A binder for this site on CesT, a Tir chaperone family protein from Pseudomonas, faces a mixed chemical problem. Methionine, valine and aromatic side chains offer greasy surface to cover, but they lie among lysines, arginines and glutamines, whose polar groups need water or another partner.

The target sequence is: MMDSQAVDTQAFLDAFMTLMQECAMPLFEEARTYAQGAGLEVRLELHGAEKASPGLCLLVNYPDGQLEHGFNSCCITAEPSLQKVLHEDFYSDSNQRRVQRGKLASINQMVLHTRLATFFQTAFGLQPDYIAKQHPTGFW

The starting design, a 67-residue minibinder, is: SDEDDFDELARLLEQLSREVQRLRRAQARGDRRGARRARERIRRILRQFPPFVPQELKEREERKIEQ

All structures and binding outcomes here come from computation, and none has been measured. The binder meets the target through its first and third helices and nearby loops. Every edit is in the binder, and each variant is made from, and compared with, the best design so far.

What happens with E to F at position 3 and F to K at position 6?

Prediction: The variant is less likely to bind, by the model. In the binder's opening loop, E3 forms a salt bridge with target K84 and a backbone hydrogen bond with R101, whereas F3 only rests against K84. In the first helix, binder K6 gains hydrogen bonds to target Q100 and R101, but loses V111 and brings a positive charge near R115. Either the lost bridge or the repulsion could be responsible.

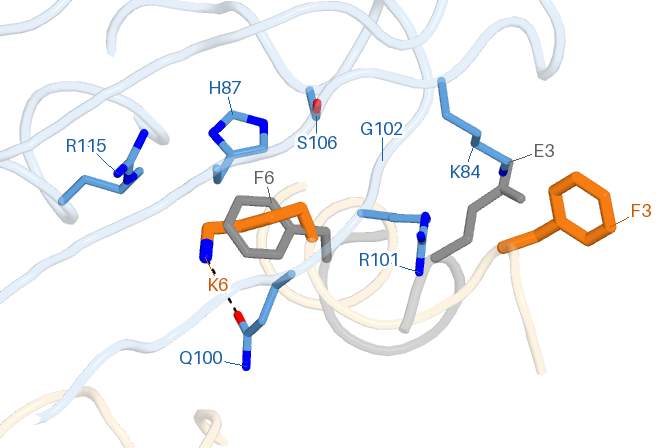
E to F at position 3 and F to K at position 6, with old side chains gray, new ones orange, and target residues including K84, R101 and R115 blue. Throughout, dashed lines are the polar contacts of just the one model drawn; the text counts only contacts that most of the models share.

How does L to W at position 16 fare with L to V at position 57?

Prediction: Binding becomes far less likely, and the model cannot place the binder reliably. Before the edits, binder L16 touches target F139, while L57 in the third helix nestles against target A117, Q121 and W140. Tryptophan may crowd the first spot, or valine may underfill the second.

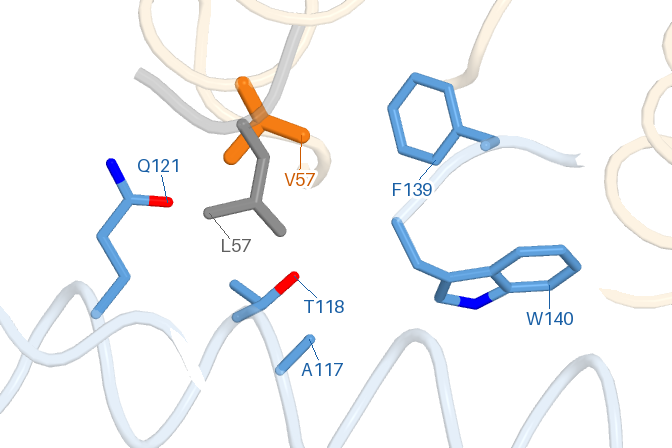
L to V at position 57, beside target A117, Q121 and W140.

What about E to Q at position 3 with R to F at position 60?

Prediction: The model rates this pair less likely to bind. Binder Q3 keeps the backbone bond to target R101 and reaches G102 and K103, but gives up the K84 salt bridge. Binder F60 still touches target Q127, yet loses arginine's bridge to D129 and its hydrogen bond to the W140 backbone. Removing charge pairs plausibly costs more than the new contacts return.

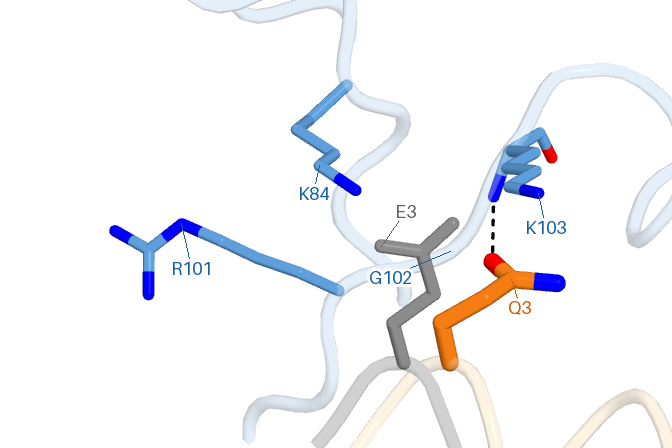
E to Q at position 3, with target K84, R101, G102 and K103.

What does V to L at position 20 do?

Prediction: It makes the design more likely to bind, by the model. On the binder's first helix, V20 reaches only target T137, while the longer leucine also meets F139. Covering more of that aromatic ring probably explains the gain, even though binder E3 loses its backbone bond to target R101. This edit is carried forward.

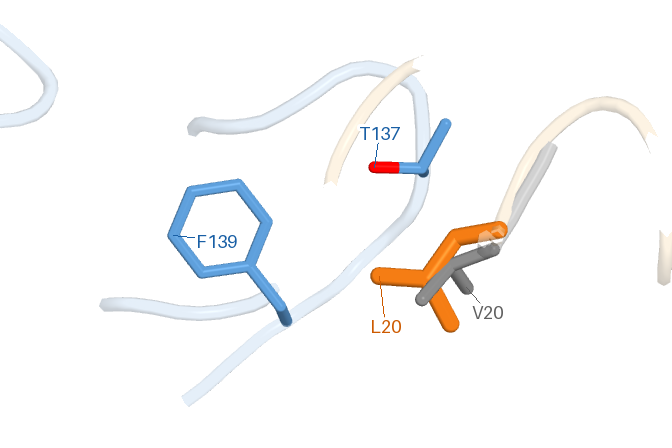
V to L at position 20, next to target T137 and F139.

What follows from L to F at position 9 and L to K at position 16?

Prediction: The modelled chance of binding falls. Binder F9 makes fuller contact with target T114 than leucine does, but binder K16 trades contact with target F139 for a hydrogen bond to the G138 backbone. Binder L13 and L20 also come away from F139. Uncovering that ring seems to outweigh the contacts gained, though the edits cannot be judged separately.

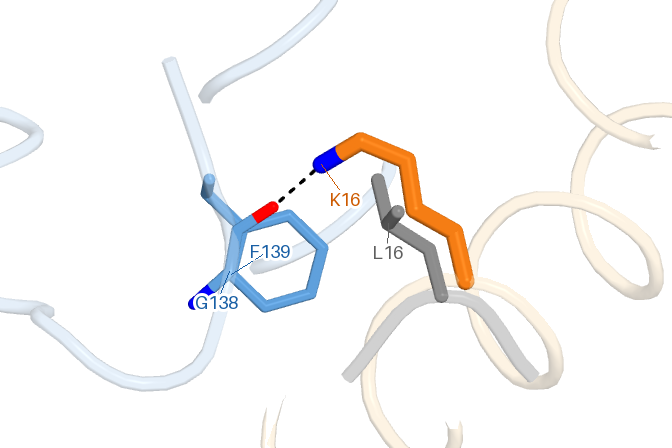
L to K at position 16, near target G138 and F139.

How does the design respond to F to R at position 6?

Prediction: It is far less likely to bind, by the model. Binder F6 lies against target H87, Q100, S106, V111 and R115. Arginine keeps several of these neighbours and adds R101 and G102, but loses V111 and puts its charge close to R115. Repulsion and lost nonpolar contact are the likely causes.

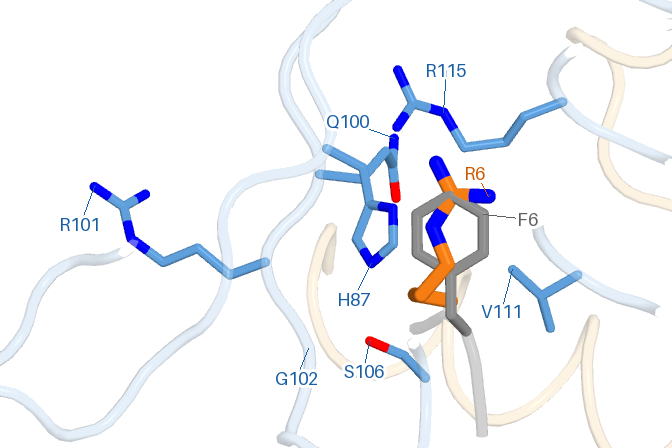
F to R at position 6, among target H87, Q100, V111 and R115.

And F to K at position 6 together with L to M at position 9?

Prediction: The model finds binding far less likely and settles on no dependable arrangement. Lysine replaces the binder's ring beside target R115, and methionine replaces a leucine that only grazes target T114. The result fits the trouble with positive charge at position 6, although methionine may contribute.

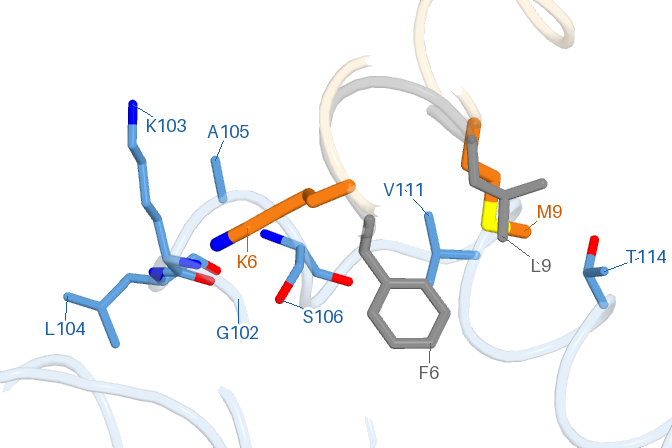
F to K at position 6 and L to M at position 9, laid onto the earlier design's pose near target S106, V111 and T114.

What comes of S to H at position 17?

Prediction: The variant is about as likely to bind as before. Binder S17, in the first helix, sits at the fringe of target M110, T137 and F139. Histidine makes firmer contact with M110 and T137, but with no clear computed benefit, so serine stays.

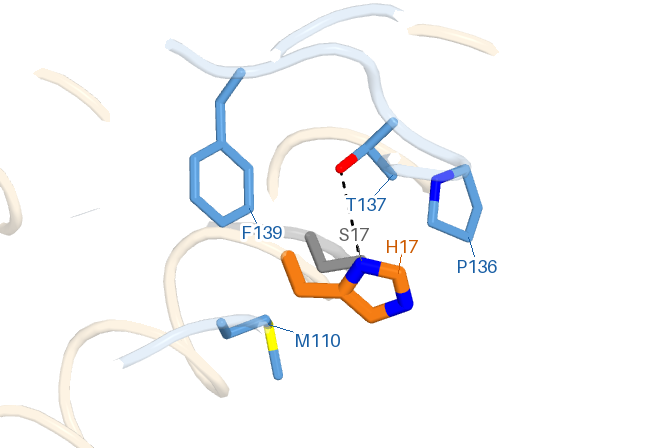
S to H at position 17, with target M110, P136, T137 and F139.

What about S to T at position 17?

Prediction: By the model, the likelihood of binding is essentially unchanged. Threonine adds a methyl group and also sits more snugly against target M110 and T137. Extra contact here does not seem to be enough by itself, and the edit is not kept.

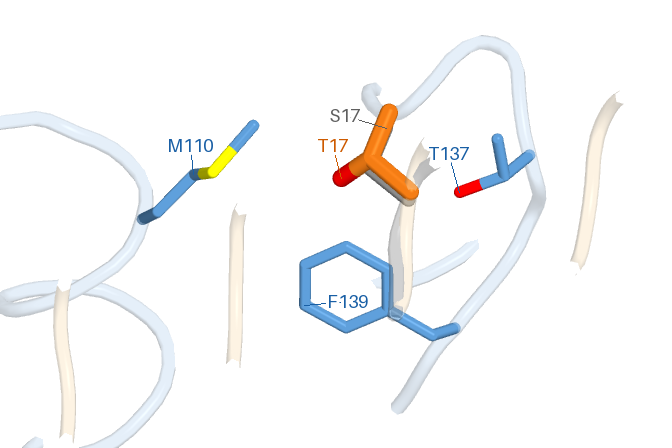
S to T at position 17, beside target M110, T137 and F139.

How do L to F at position 16 and E to L at position 56 fare?

Prediction: Together they leave the design far less likely to bind, by the model. Binder F16 touches target G138 and F139, but binder L20 loses its contact with F139. In the third helix, L56 only skims target Q121, which E56 lies against, and binder K64 shifts its hydrogen bond from the backbone of target G138 to that of W140. These modest changes do not readily explain so large a drop.

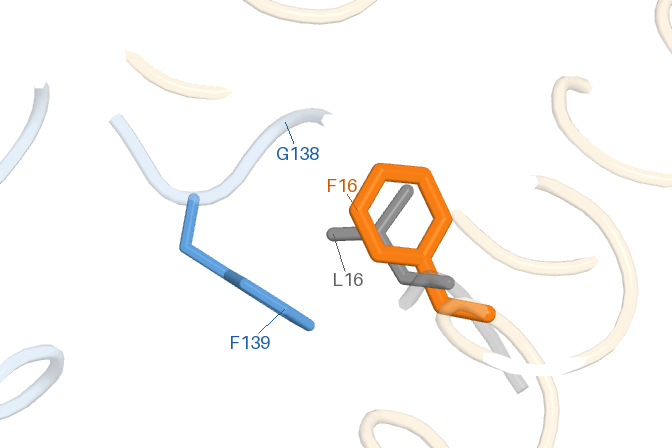
L to F at position 16, next to target G138 and F139.

What happens with L to Q at position 9 and E to F at position 14?

Prediction: Binding is far less likely, and the modelled complex is too uncertain to read. Both original residues lie in the binder's first helix and make only faint contact, L9 with target T114 and E14 with target M110. Those contacts leave the loss unexplained.

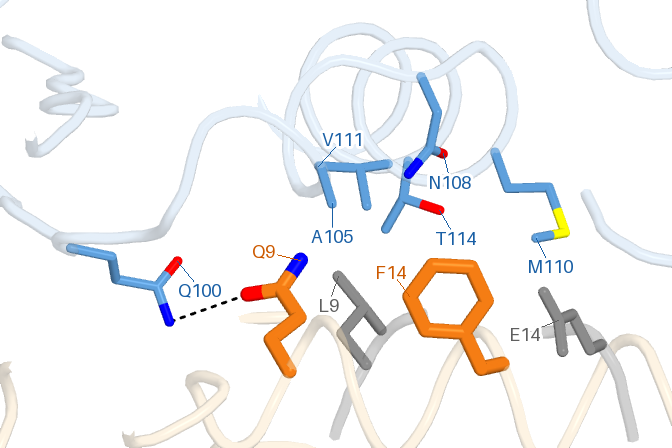
L to Q at position 9 and E to F at position 14, near target M110, V111 and T114.

What does L to N at position 9 do alone?

Prediction: This variant is far less likely to bind, with no trustworthy placement on the target. Since binder L9 only brushes target T114, its value may lie in supporting the binder's own structure. Asparagine is polar and poorly suited to helices, so it could unsettle the first helix.

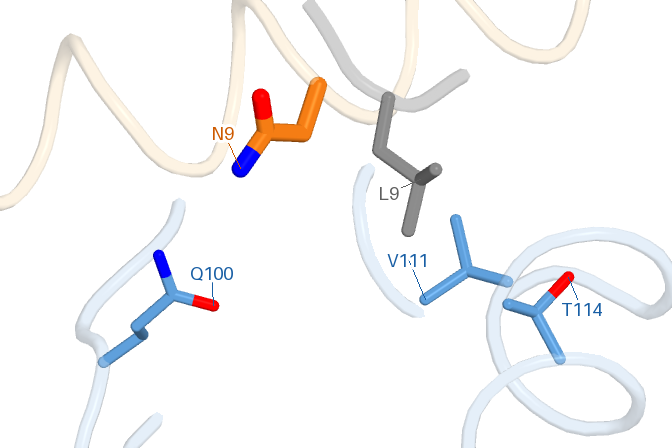
L to N at position 9, with target Q100, V111 and T114.

What is the effect of L to T at position 20 with L to Y at position 57?

Prediction: The model makes binding far less likely and leaves the binder's position unresolved. Threonine shortens the binder side chain that reaches target F139, while tyrosine puts a bulky ring where leucine fits against target A117, Q121 and W140. Either could disrupt the nonpolar contact.

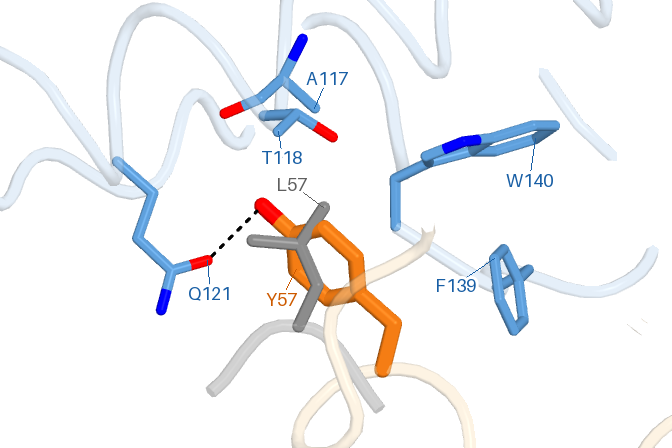
L to Y at position 57, beside target A117, Q121 and W140.

And L to Y at position 9 with L to E at position 20?

Prediction: The design becomes far less likely to bind, and no reliable complex emerges. Glutamate puts a charge where binder L20 covers target T137 and F139, which would be costly to bury. Tyrosine, near target T114, may also be too large for the space that binder L9 occupies.

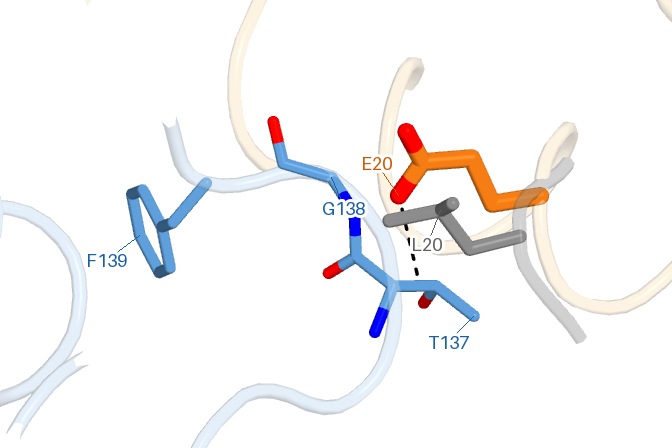
L to E at position 20, near target T137, G138 and F139.

What follows from F to M at position 6 and E to V at position 61?

Prediction: Binding is more likely, by the model. Binder M6 keeps target H87, Q100 and R115, gives up S106 and V111, and gains contact and a backbone hydrogen bond with R101. Nearby, binder D4 forms a salt bridge with target K84, and binder D5 and D7 meet target Q100 and G102, respectively. In the third helix, V61 loses glutamate's hydrogen bond to the target W140 backbone but lies against both F139 and W140.

A flexible, uncharged methionine may let the binder settle along the target's strand, and valine may suit the aromatic pair. Neither edit can take the credit alone, and both are carried forward.

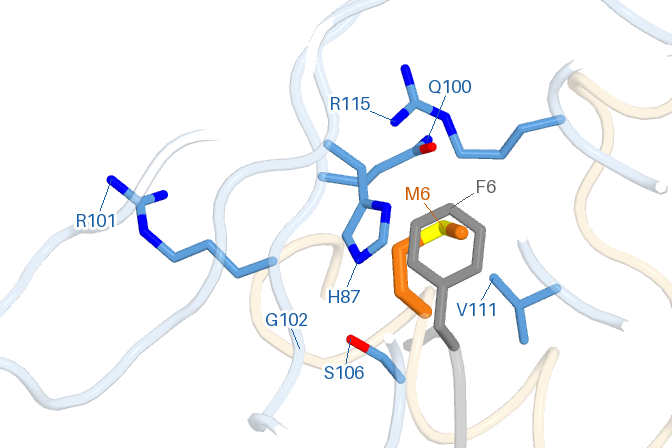
F to M at position 6, among target H87, Q100, R101 and R115.

How does D to E at position 4 fare with F to I at position 52?

Prediction: The model judges the variant less likely to bind. Binder E4 preserves the salt bridge with target K84. In the loop before the third helix, however, I52 hardly reaches target R98 and Q100, on which F52 rests, and binder P54 loses target Q121. The missing ring is the likelier cause, as a flat aromatic face suits arginine and glutamine side chains.

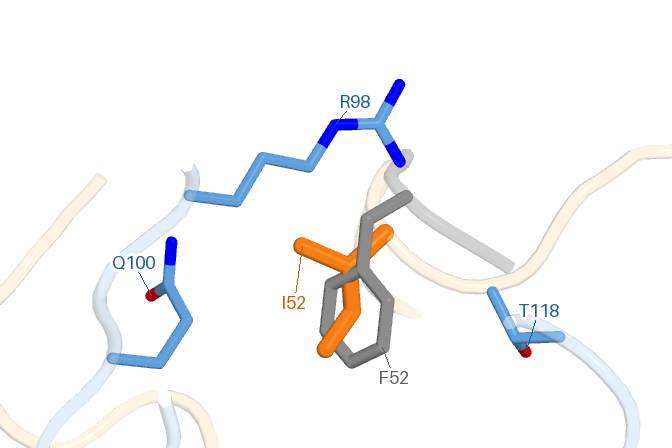
F to I at position 52, with target R98, Q100 and T118.

What comes of S to H at position 17 with V to I at position 53?

Prediction: The pair is more likely to bind, by the model, and both edits are kept. Binder H17 leans on target M110, which serine only grazes. In the loop, binder I53 remains as loosely in touch with target T114, T118 and W140 as valine is. Histidine alone makes no clear difference in an earlier design, so the gain could come from isoleucine, the combination or the changed background. The contacts do not settle which.

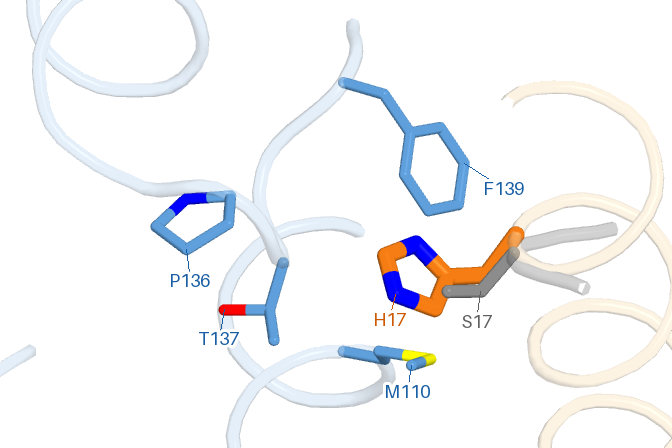
S to H at position 17, near target M110, T137 and F139.

What happens with D to Y at position 7 and F to E at position 52?

Prediction: Binding is far less likely, and the model offers no convincing fit. Before the edits, binder D7 touches target G102 and K103 and hydrogen bonds to the K103 backbone, while binder F52 covers target R98 and Q100. Glutamate might seem a natural partner for R98, but any attraction apparently fails to offset replacing both the ring and the small acidic residue.

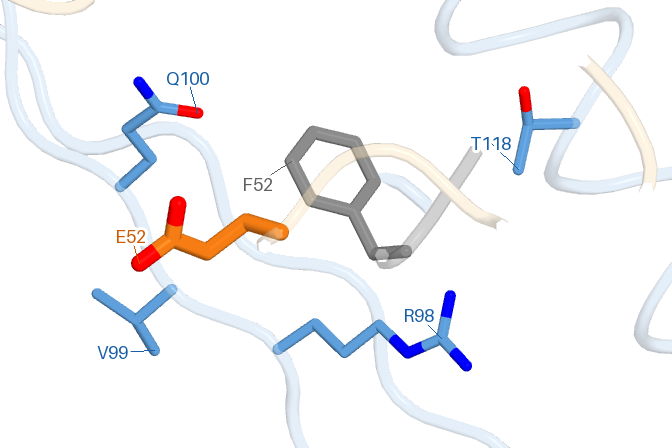
F to E at position 52, beside target R98, V99, Q100 and T118.

The best design overall is: SDEDDMDELARLLEQLHRELQRLRRAQARGDRRGARRARERIRRILRQFPPFIPQELKERVERKIEQ

It carries F to M at position 6, S to H at position 17, V to L at position 20, V to I at position 53 and E to V at position 61. By the model, it is far more likely to bind than the starting design, and its interface is predicted with confidence.

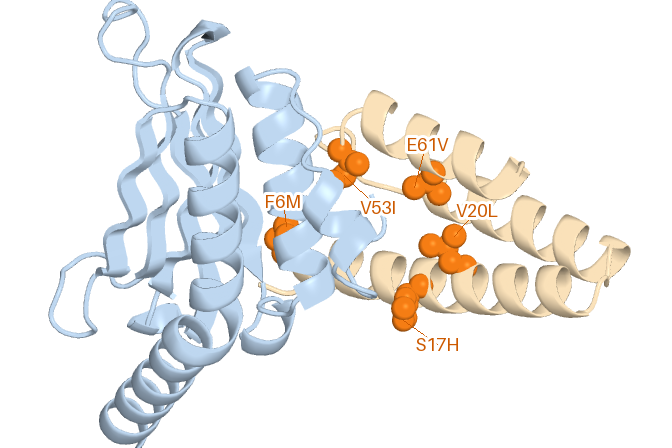
The whole final complex, with the target pale blue, the binder pale orange and the side chains that differ from the start as orange spheres.

What does this target want from a binder?

The predictions favor medium-sized nonpolar side chains around target F139 and W140. Binder L13, L16 and L20 cover F139, while L13, F49, L57 and V61 meet W140. Leucine over valine at position 20 is the gain shown by a single edit. Along the target's strands, the model favors an uncharged residue such as methionine at binder position 6 and an aromatic ring at 52. Around these, the favored design has an acidic residue paired with target K84, backbone hydrogen bonds to target R101, and binder R60 bonded to the target W140 backbone. Binder position 17 tolerates serine, threonine or histidine.

The predictions argue most directly against positive charge at binder position 6, beside target R115, and against asparagine in place of binder L9, however slight that leucine's contact. They also disfavor replacing the leucines at 16, 20 and 57 with the bulkier, shorter or charged residues tried, or removing the ring at 52, although that evidence comes from paired edits.